Target, a bacterial Activator of Hsp90 ATPase homologue 1/2-like C-terminal domain-containing protein: MGTESAAAVEVVRSVSVPLPQAQTFELFAEVVVEPRSGGRWFERGVDGSECLWGRVAAWDPPRKVVLLWQIGADWQFDPNFETEVEVTFTDDGAGRTRVDLRHRNLERYGDSAEQMRAIFDDPSGWAGTLARFAGVAAETAHRKS

Starting binder, a 79-residue miniprotein: SNYYNFLKALLKVDSSGIFGIPRFLALRVFARKLMEEIEDTDSEEAKKYLKRILEVFEKNPGVDEEIERKIREFLEKYQ

The target's site combines a strand surface (Trp41, Glu43, Cys51, Trp53, Trp69), helical residues (including Val31, Ile119, Phe120, Trp126 and Arg132) and loops carrying Asp47, Trp75 and Asp122. The binder meets it mainly with its first two helices and the loop between them. All structures and binding outcomes here are predictions, with no measurements behind them. Each variant is compared with the parent sequence, meaning the best design so far.

## Asp14Glu/Leu25Lys

The binder's loop residue Asp14 rests on the target's Val46, while Leu25 in helix 2 contacts the target's Trp75, Ile119, Phe120 and Gly125. The variant is predicted to associate far less readily than the parent sequence, and no reliable pose emerges. Burying a lysine charge among greasy residues is a plausible cause, though the two changes cannot be separated.

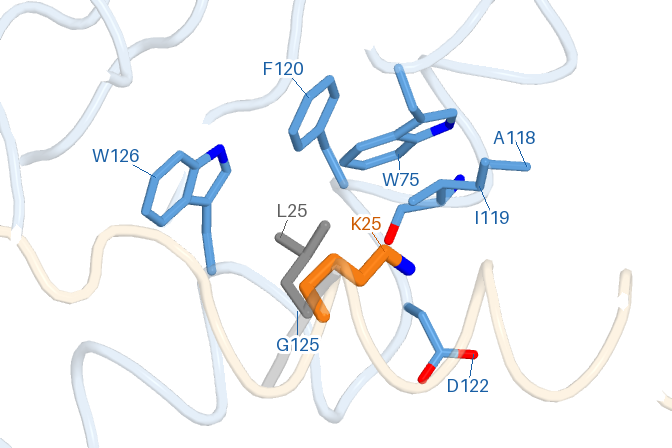
Leu25Lys laid onto the parent's pose near the target's Trp75, Ile119 and Phe120, with the old side chain gray, the new one orange and target residues blue. The close-ups each come from a single predicted structure, whose polar contacts are dashed; only those that persist from model to model count as bonds in the text.

## Ala26Gln

Ala26, in helix 2, sits against the target's Trp75. The model estimates that glutamine sharply diminishes binding. It cannot place the binder with confidence, which suggests there is little room here for a long polar side chain.

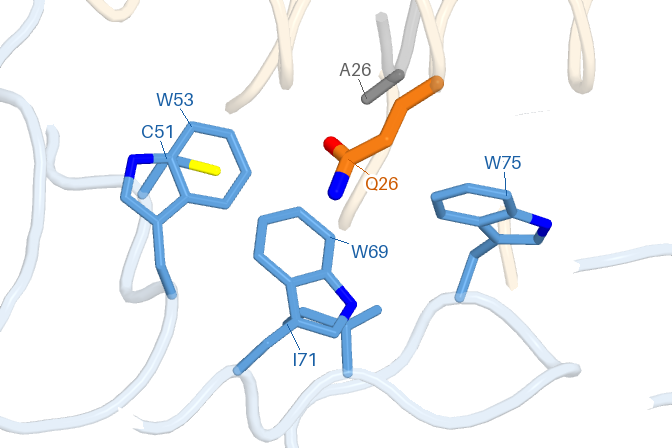
Ala26Gln among the target's Trp53, Trp69 and Trp75.

## Ala9Ile/Arg23His

Ala9 in helix 1 has no consistent target contact, and Arg23 in helix 2 only grazes the target's Glu43 and Trp53. The variant's predicted affinity rises above that of the parent sequence, so both changes carry forward. Ile9 reaches the target's Cys51, while His23 stays marginal. Added hydrophobic contact is a reasonable explanation, but neither change is tested alone.

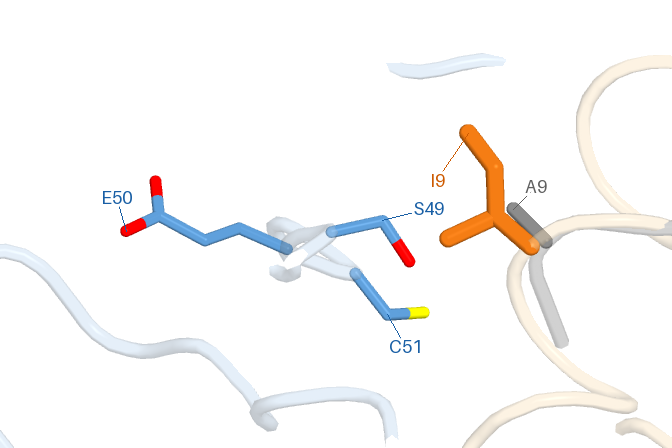
Ala9Ile beside the target's Ser49, Glu50 and Cys51.

## Pro22Leu

Pro22, just before helix 2, nestles against the target's Trp41, Trp53 and Trp69. The prediction flags a possible affinity loss for leucine, and the parent sequence stays. Leu22 trades Trp69 for Trp126, and contacts shift elsewhere. Proline's compact ring and constrained backbone may fit this tryptophan cluster better.

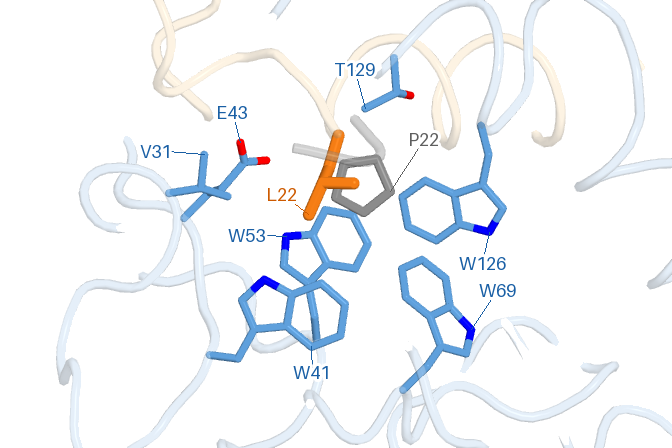
Pro22Leu with the target's Trp41, Trp53, Trp69 and Trp126.

## Leu25Met

Leu25 lies against the target's Trp75, Ile119, Phe120 and Gly125. Applied to the parent sequence, methionine is predicted to be about neutral for binding and is not kept. Met25 retains Phe120 and Gly125 and picks up Trp126, but leaves Trp75 and Ile119. One set of nonpolar contacts seems to offset the other.

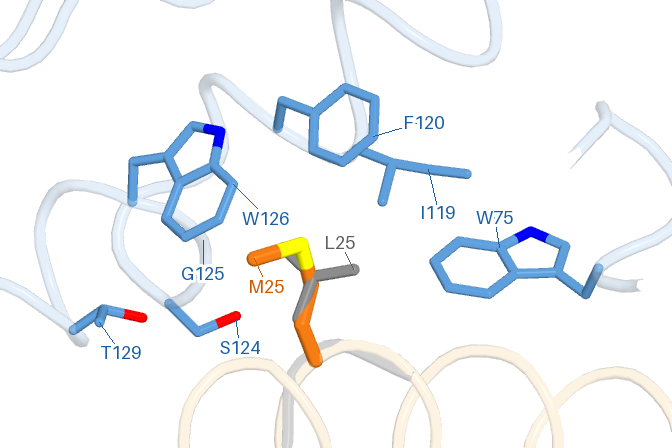
Leu25Met near the target's Trp75, Ile119, Phe120 and Trp126.

## Val29Leu

Val29, in helix 2, touches the target's Trp75 and Ile119. Against the target, the leucine variant performs far worse than the parent sequence in the model. No dependable pose results. Both side chains are hydrophobic, so leucine's extra reach may be the problem.

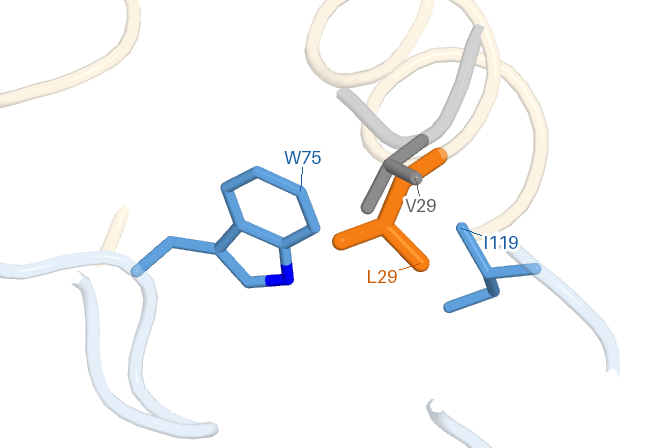
Val29Leu beside the target's Trp75 and Ile119.

## Asn2Tyr/Arg28Lys

Asn2 in helix 1 contacts the target's Gln76 and makes a backbone hydrogen bond to it. Arg28 in helix 2 forms a salt bridge with the target's Asp122. The variant is expected to associate less readily than the parent sequence. Tyr2 still touches Gln76 without the hydrogen bond, and Lys28 keeps the salt bridge. The lost bond or lysine's different geometry could be responsible.

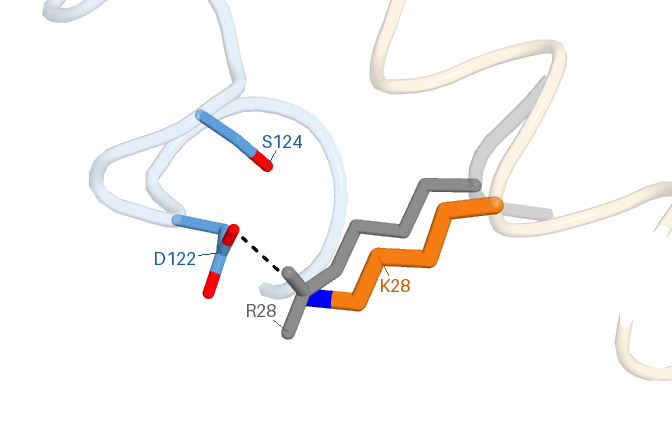
Arg28Lys with the target's Asp122 and Ser124.

## Ile9Asn/Val29Ile

Ile9 covers the target's Cys51, and Val29 meets the target's Trp75 and Ile119. The model estimates that this pair greatly diminishes binding. Asn9 has no stable contact, whereas Ile29 keeps both of valine's partners. Losing the hydrophobic contact at 9 may matter, but so may extra bulk at 29, where leucine also fares badly.

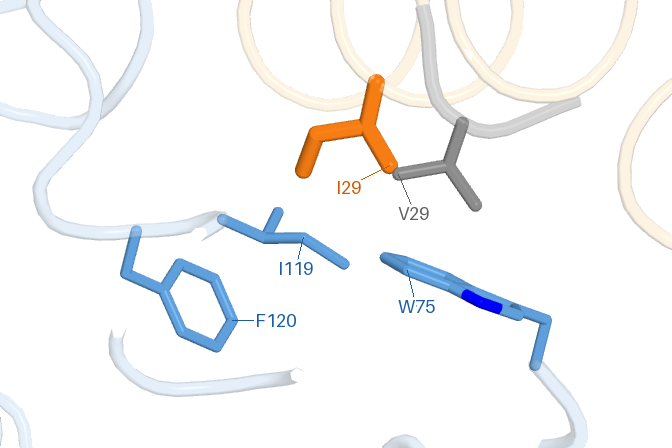
Val29Ile near the target's Trp75, Ile119 and Phe120.

## Lys12Leu/Phe24Ala

Lys12 in helix 1 forms a salt bridge with the target's Asp47 and a backbone hydrogen bond with its Val46. Phe24 in helix 2 leans on the target's Arg132. The variant's predicted affinity sinks far below that of the parent sequence, with no trustworthy pose. It removes both a charge pair and an aromatic contact, and either could account for the drop.

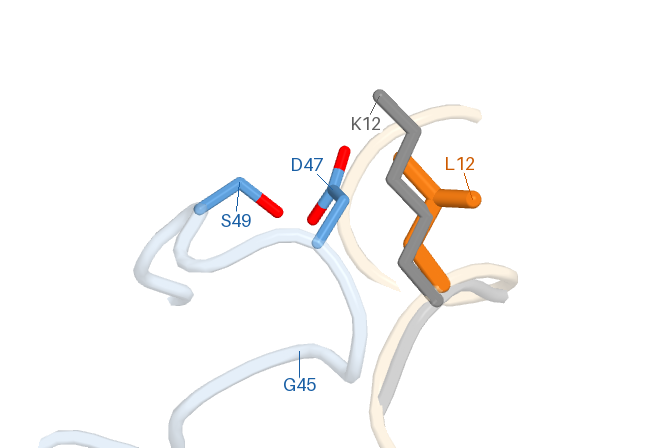
Lys12Leu near the target's Gly45, Asp47 and Ser49.

## Lys12Arg

Besides its salt bridge and backbone bond, Lys12 lies snugly against the target's Asp47. Arginine is flagged by the model as a possible affinity loss and is not kept. Arg12 preserves both polar interactions but loses the close packing, so shape seems to count here as well as charge.

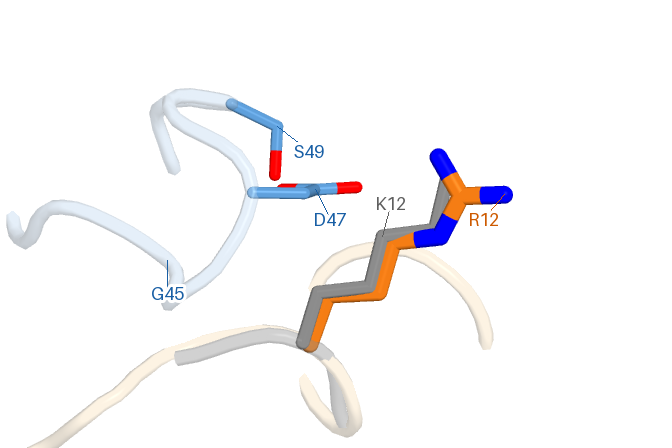
Lys12Arg near the target's Gly45, Asp47 and Ser49.

## Phe30Leu

The binder's Phe30, in helix 2, rests on the target's Trp75. On this parent sequence, leucine is computed to be roughly neutral for binding, and phenylalanine stays. Leu30 still reaches Trp75, and the binder's Phe6 now touches it too, perhaps compensating for the smaller side chain.

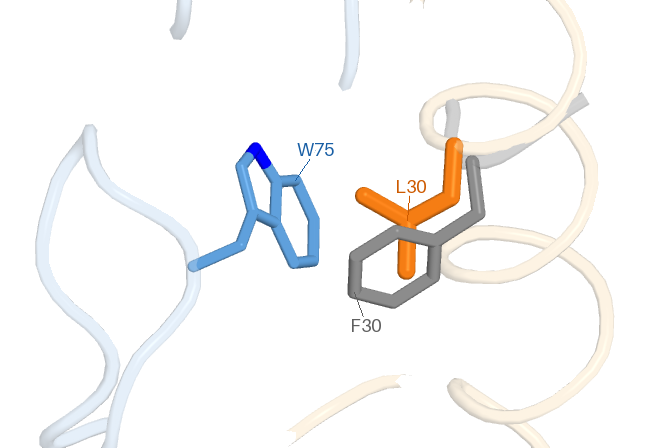
Phe30Leu against the target's Trp75.

## Phe6Leu

Phe6, in helix 1, contacts the target's Cys51, Trp53 and Ile71. The leucine variant is predicted to perform better against the target and becomes the parent sequence. Leu6 keeps only Cys51, but the binder's Ile9 extends its contact to the target's Ser49 and Glu50. A smaller side chain may let helix 1 settle better on this strand.

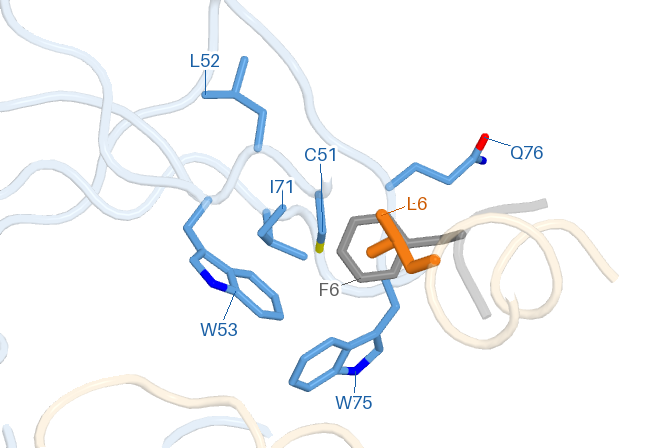
Phe6Leu with the target's Cys51, Trp53 and Ile71.

## Phe24Leu/Arg28Leu

Phe24 lies on the target's Arg132, while Arg28 pairs with the target's Asp122 and hydrogen-bonds to its Ser124. The variant is predicted to associate far less readily than the parent sequence. Neither leucine holds a lasting contact, and a hydrogen bond from the binder's His23 to the target's Glu43 also disappears. This polar edge probably needs charged or aromatic partners, though each change's share is unknown.

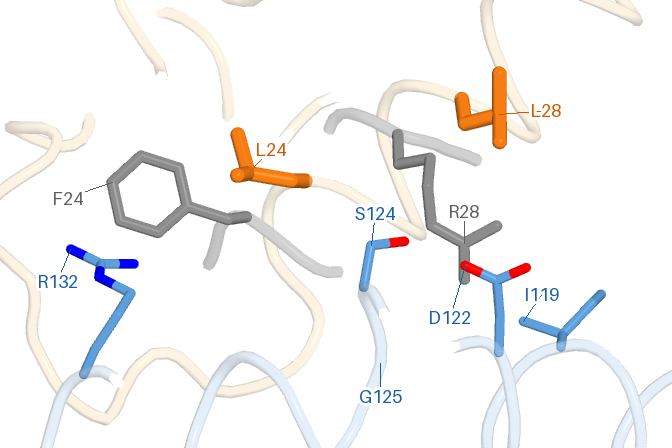
Phe24Leu/Arg28Leu near the target's Asp122, Ser124 and Arg132.

## Ile21Leu

Ile21, in the connecting loop, touches the target's Val31 and Glu43. The model estimates that leucine boosts binding, and the change carries forward. Leu21 keeps both partners, adds the target's Trp41 and makes a backbone hydrogen bond to its Thr129. The binder's Asn5 also gains a hydrogen bond to the target's Gln76. Moving the branch away from the backbone may let the loop seat more fully.

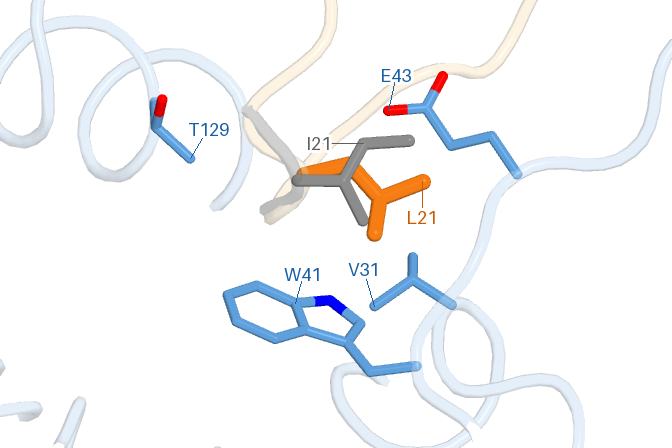
Ile21Leu among the target's Val31, Trp41, Glu43 and Thr129.

## Pro22Val

Pro22 now contacts the target's Trp41, Trp53, Trp69 and Trp126. With valine, predicted affinity falls far below that of the parent sequence. Val22 retains only Trp53 and Trp69, and neighboring His23 loses a hydrogen bond to the target's Glu43. As with leucine, hydrophobicity alone apparently cannot replace proline's shape.

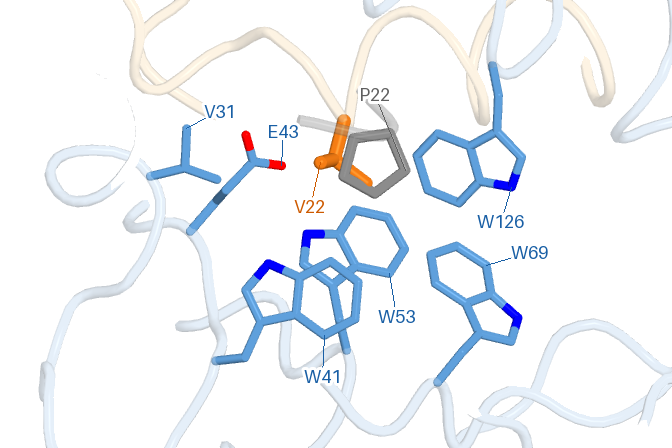
Pro22Val with the target's Trp41, Trp53, Trp69 and Trp126.

## His23Leu

In the current parent sequence, His23 sits against the target's Glu43 and hydrogen-bonds to it, including through the backbone. The prediction flags leucine as a possible affinity loss, so histidine stays. Leu23 loses Glu43 and only brushes the target's Trp53, probably because a nonpolar side chain has little to offer a carboxylate.

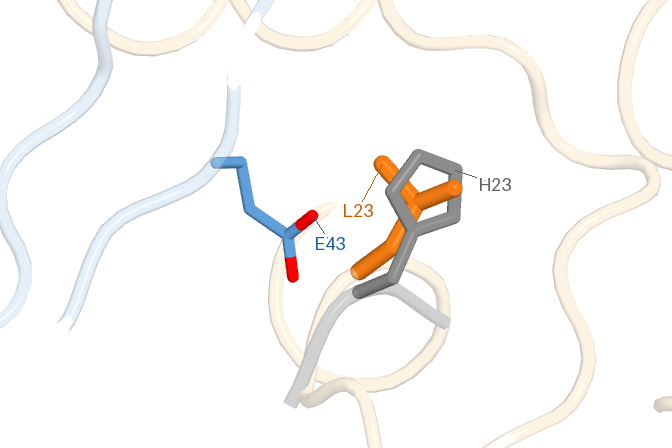
His23Leu beside the target's Glu43.

## Leu25Met/Phe30Leu

Leu25 now contacts the target's Phe120, Gly125 and Trp126, and Phe30 rests on the target's Trp75. Applied to the parent sequence, the pair is predicted to strongly disfavor binding, although each was neutral on an earlier parent. Both new residues keep their partners, so local contacts do not explain the drop. In helix 1, however, Asn5, Leu6 and Ile9 lose the target's Gln76, Ile71 and Ser49 respectively, hinting at a shifted fit.

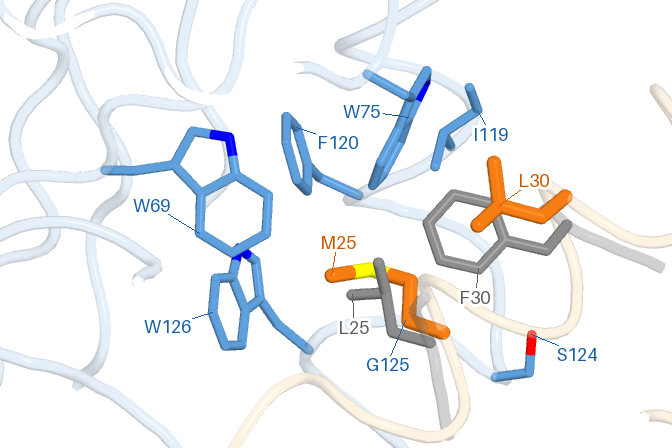
Leu25Met/Phe30Leu near the target's Trp75, Phe120, Gly125 and Trp126.

## Leu25Met on the Leu6/Leu21 parent

Here only Leu25 changes, at its contact with the target's Phe120, Gly125 and Trp126. The variant performs worse than the parent sequence in the model and is not kept. Met25 adds the target's Ile119, yet the binder's Asn5 and Leu6 again lose their contacts with Gln76 and Ile71. Methionine's cost seems to depend on the surrounding sequence, and the larger drop for the pair suggests that Phe30Leu adds a penalty.

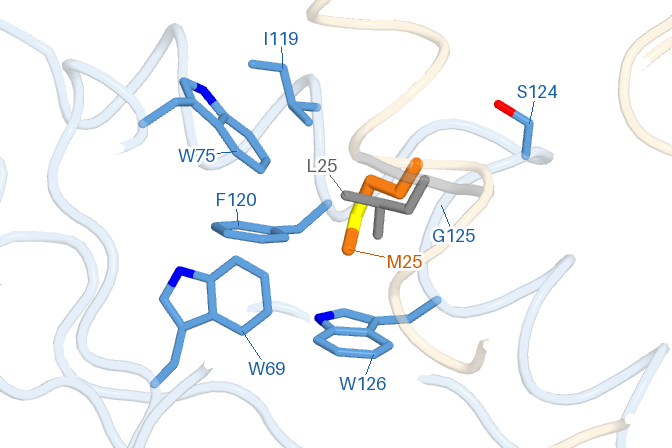
Leu25Met near the target's Ile119, Phe120, Gly125 and Trp126.

## The resulting design

The best design carries Phe6Leu/Ala9Ile/Ile21Leu/Arg23His. It is predicted to bind far better than the starting binder, with a confidently modelled interface.

Final sequence: SNYYNLLKILLKVDSSGIFGLPHFLALRVFARKLMEEIEDTDSEEAKKYLKRILEVFEKNPGVDEEIERKIREFLEKYQ

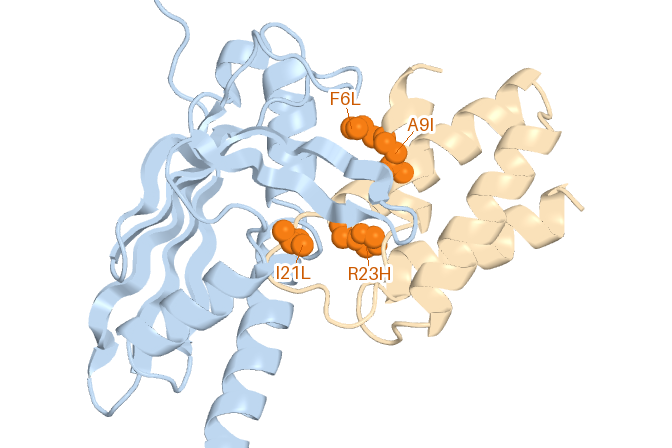
The whole final complex, with the target pale blue, the binder pale orange and the side chains that differ from the start shown as orange spheres.

## What this target wants

The predictions favor a closely fitted hydrophobic center. On the binder, that means leucine at 21 by the target's Val31 and Trp41, proline at 22 in the tryptophan cluster, and leucine at 25 against Phe120 and Trp126. Small residues suit 26 and 29, and phenylalanine is the safer choice at 30, against Trp75. Along the target's Cys51 strand, the preferred design has leucine at 6 and isoleucine at 9. The binder's Leu10 and Phe19 also make nonpolar contacts, but are never varied.

Around that center, the predictions favor lysine at 12 for the target's Asp47, histidine at 23 for Glu43, phenylalanine at 24 for Arg132 and arginine at 28 for Asp122. The evidence for 24 and 28 comes only from paired changes.

They argue against replacing Pro22, enlarging 26 or 29, putting a charge at 25, or swapping the polar partners for leucine. Even a conservative change that looks neutral on one parent sequence can lower predicted binding on another.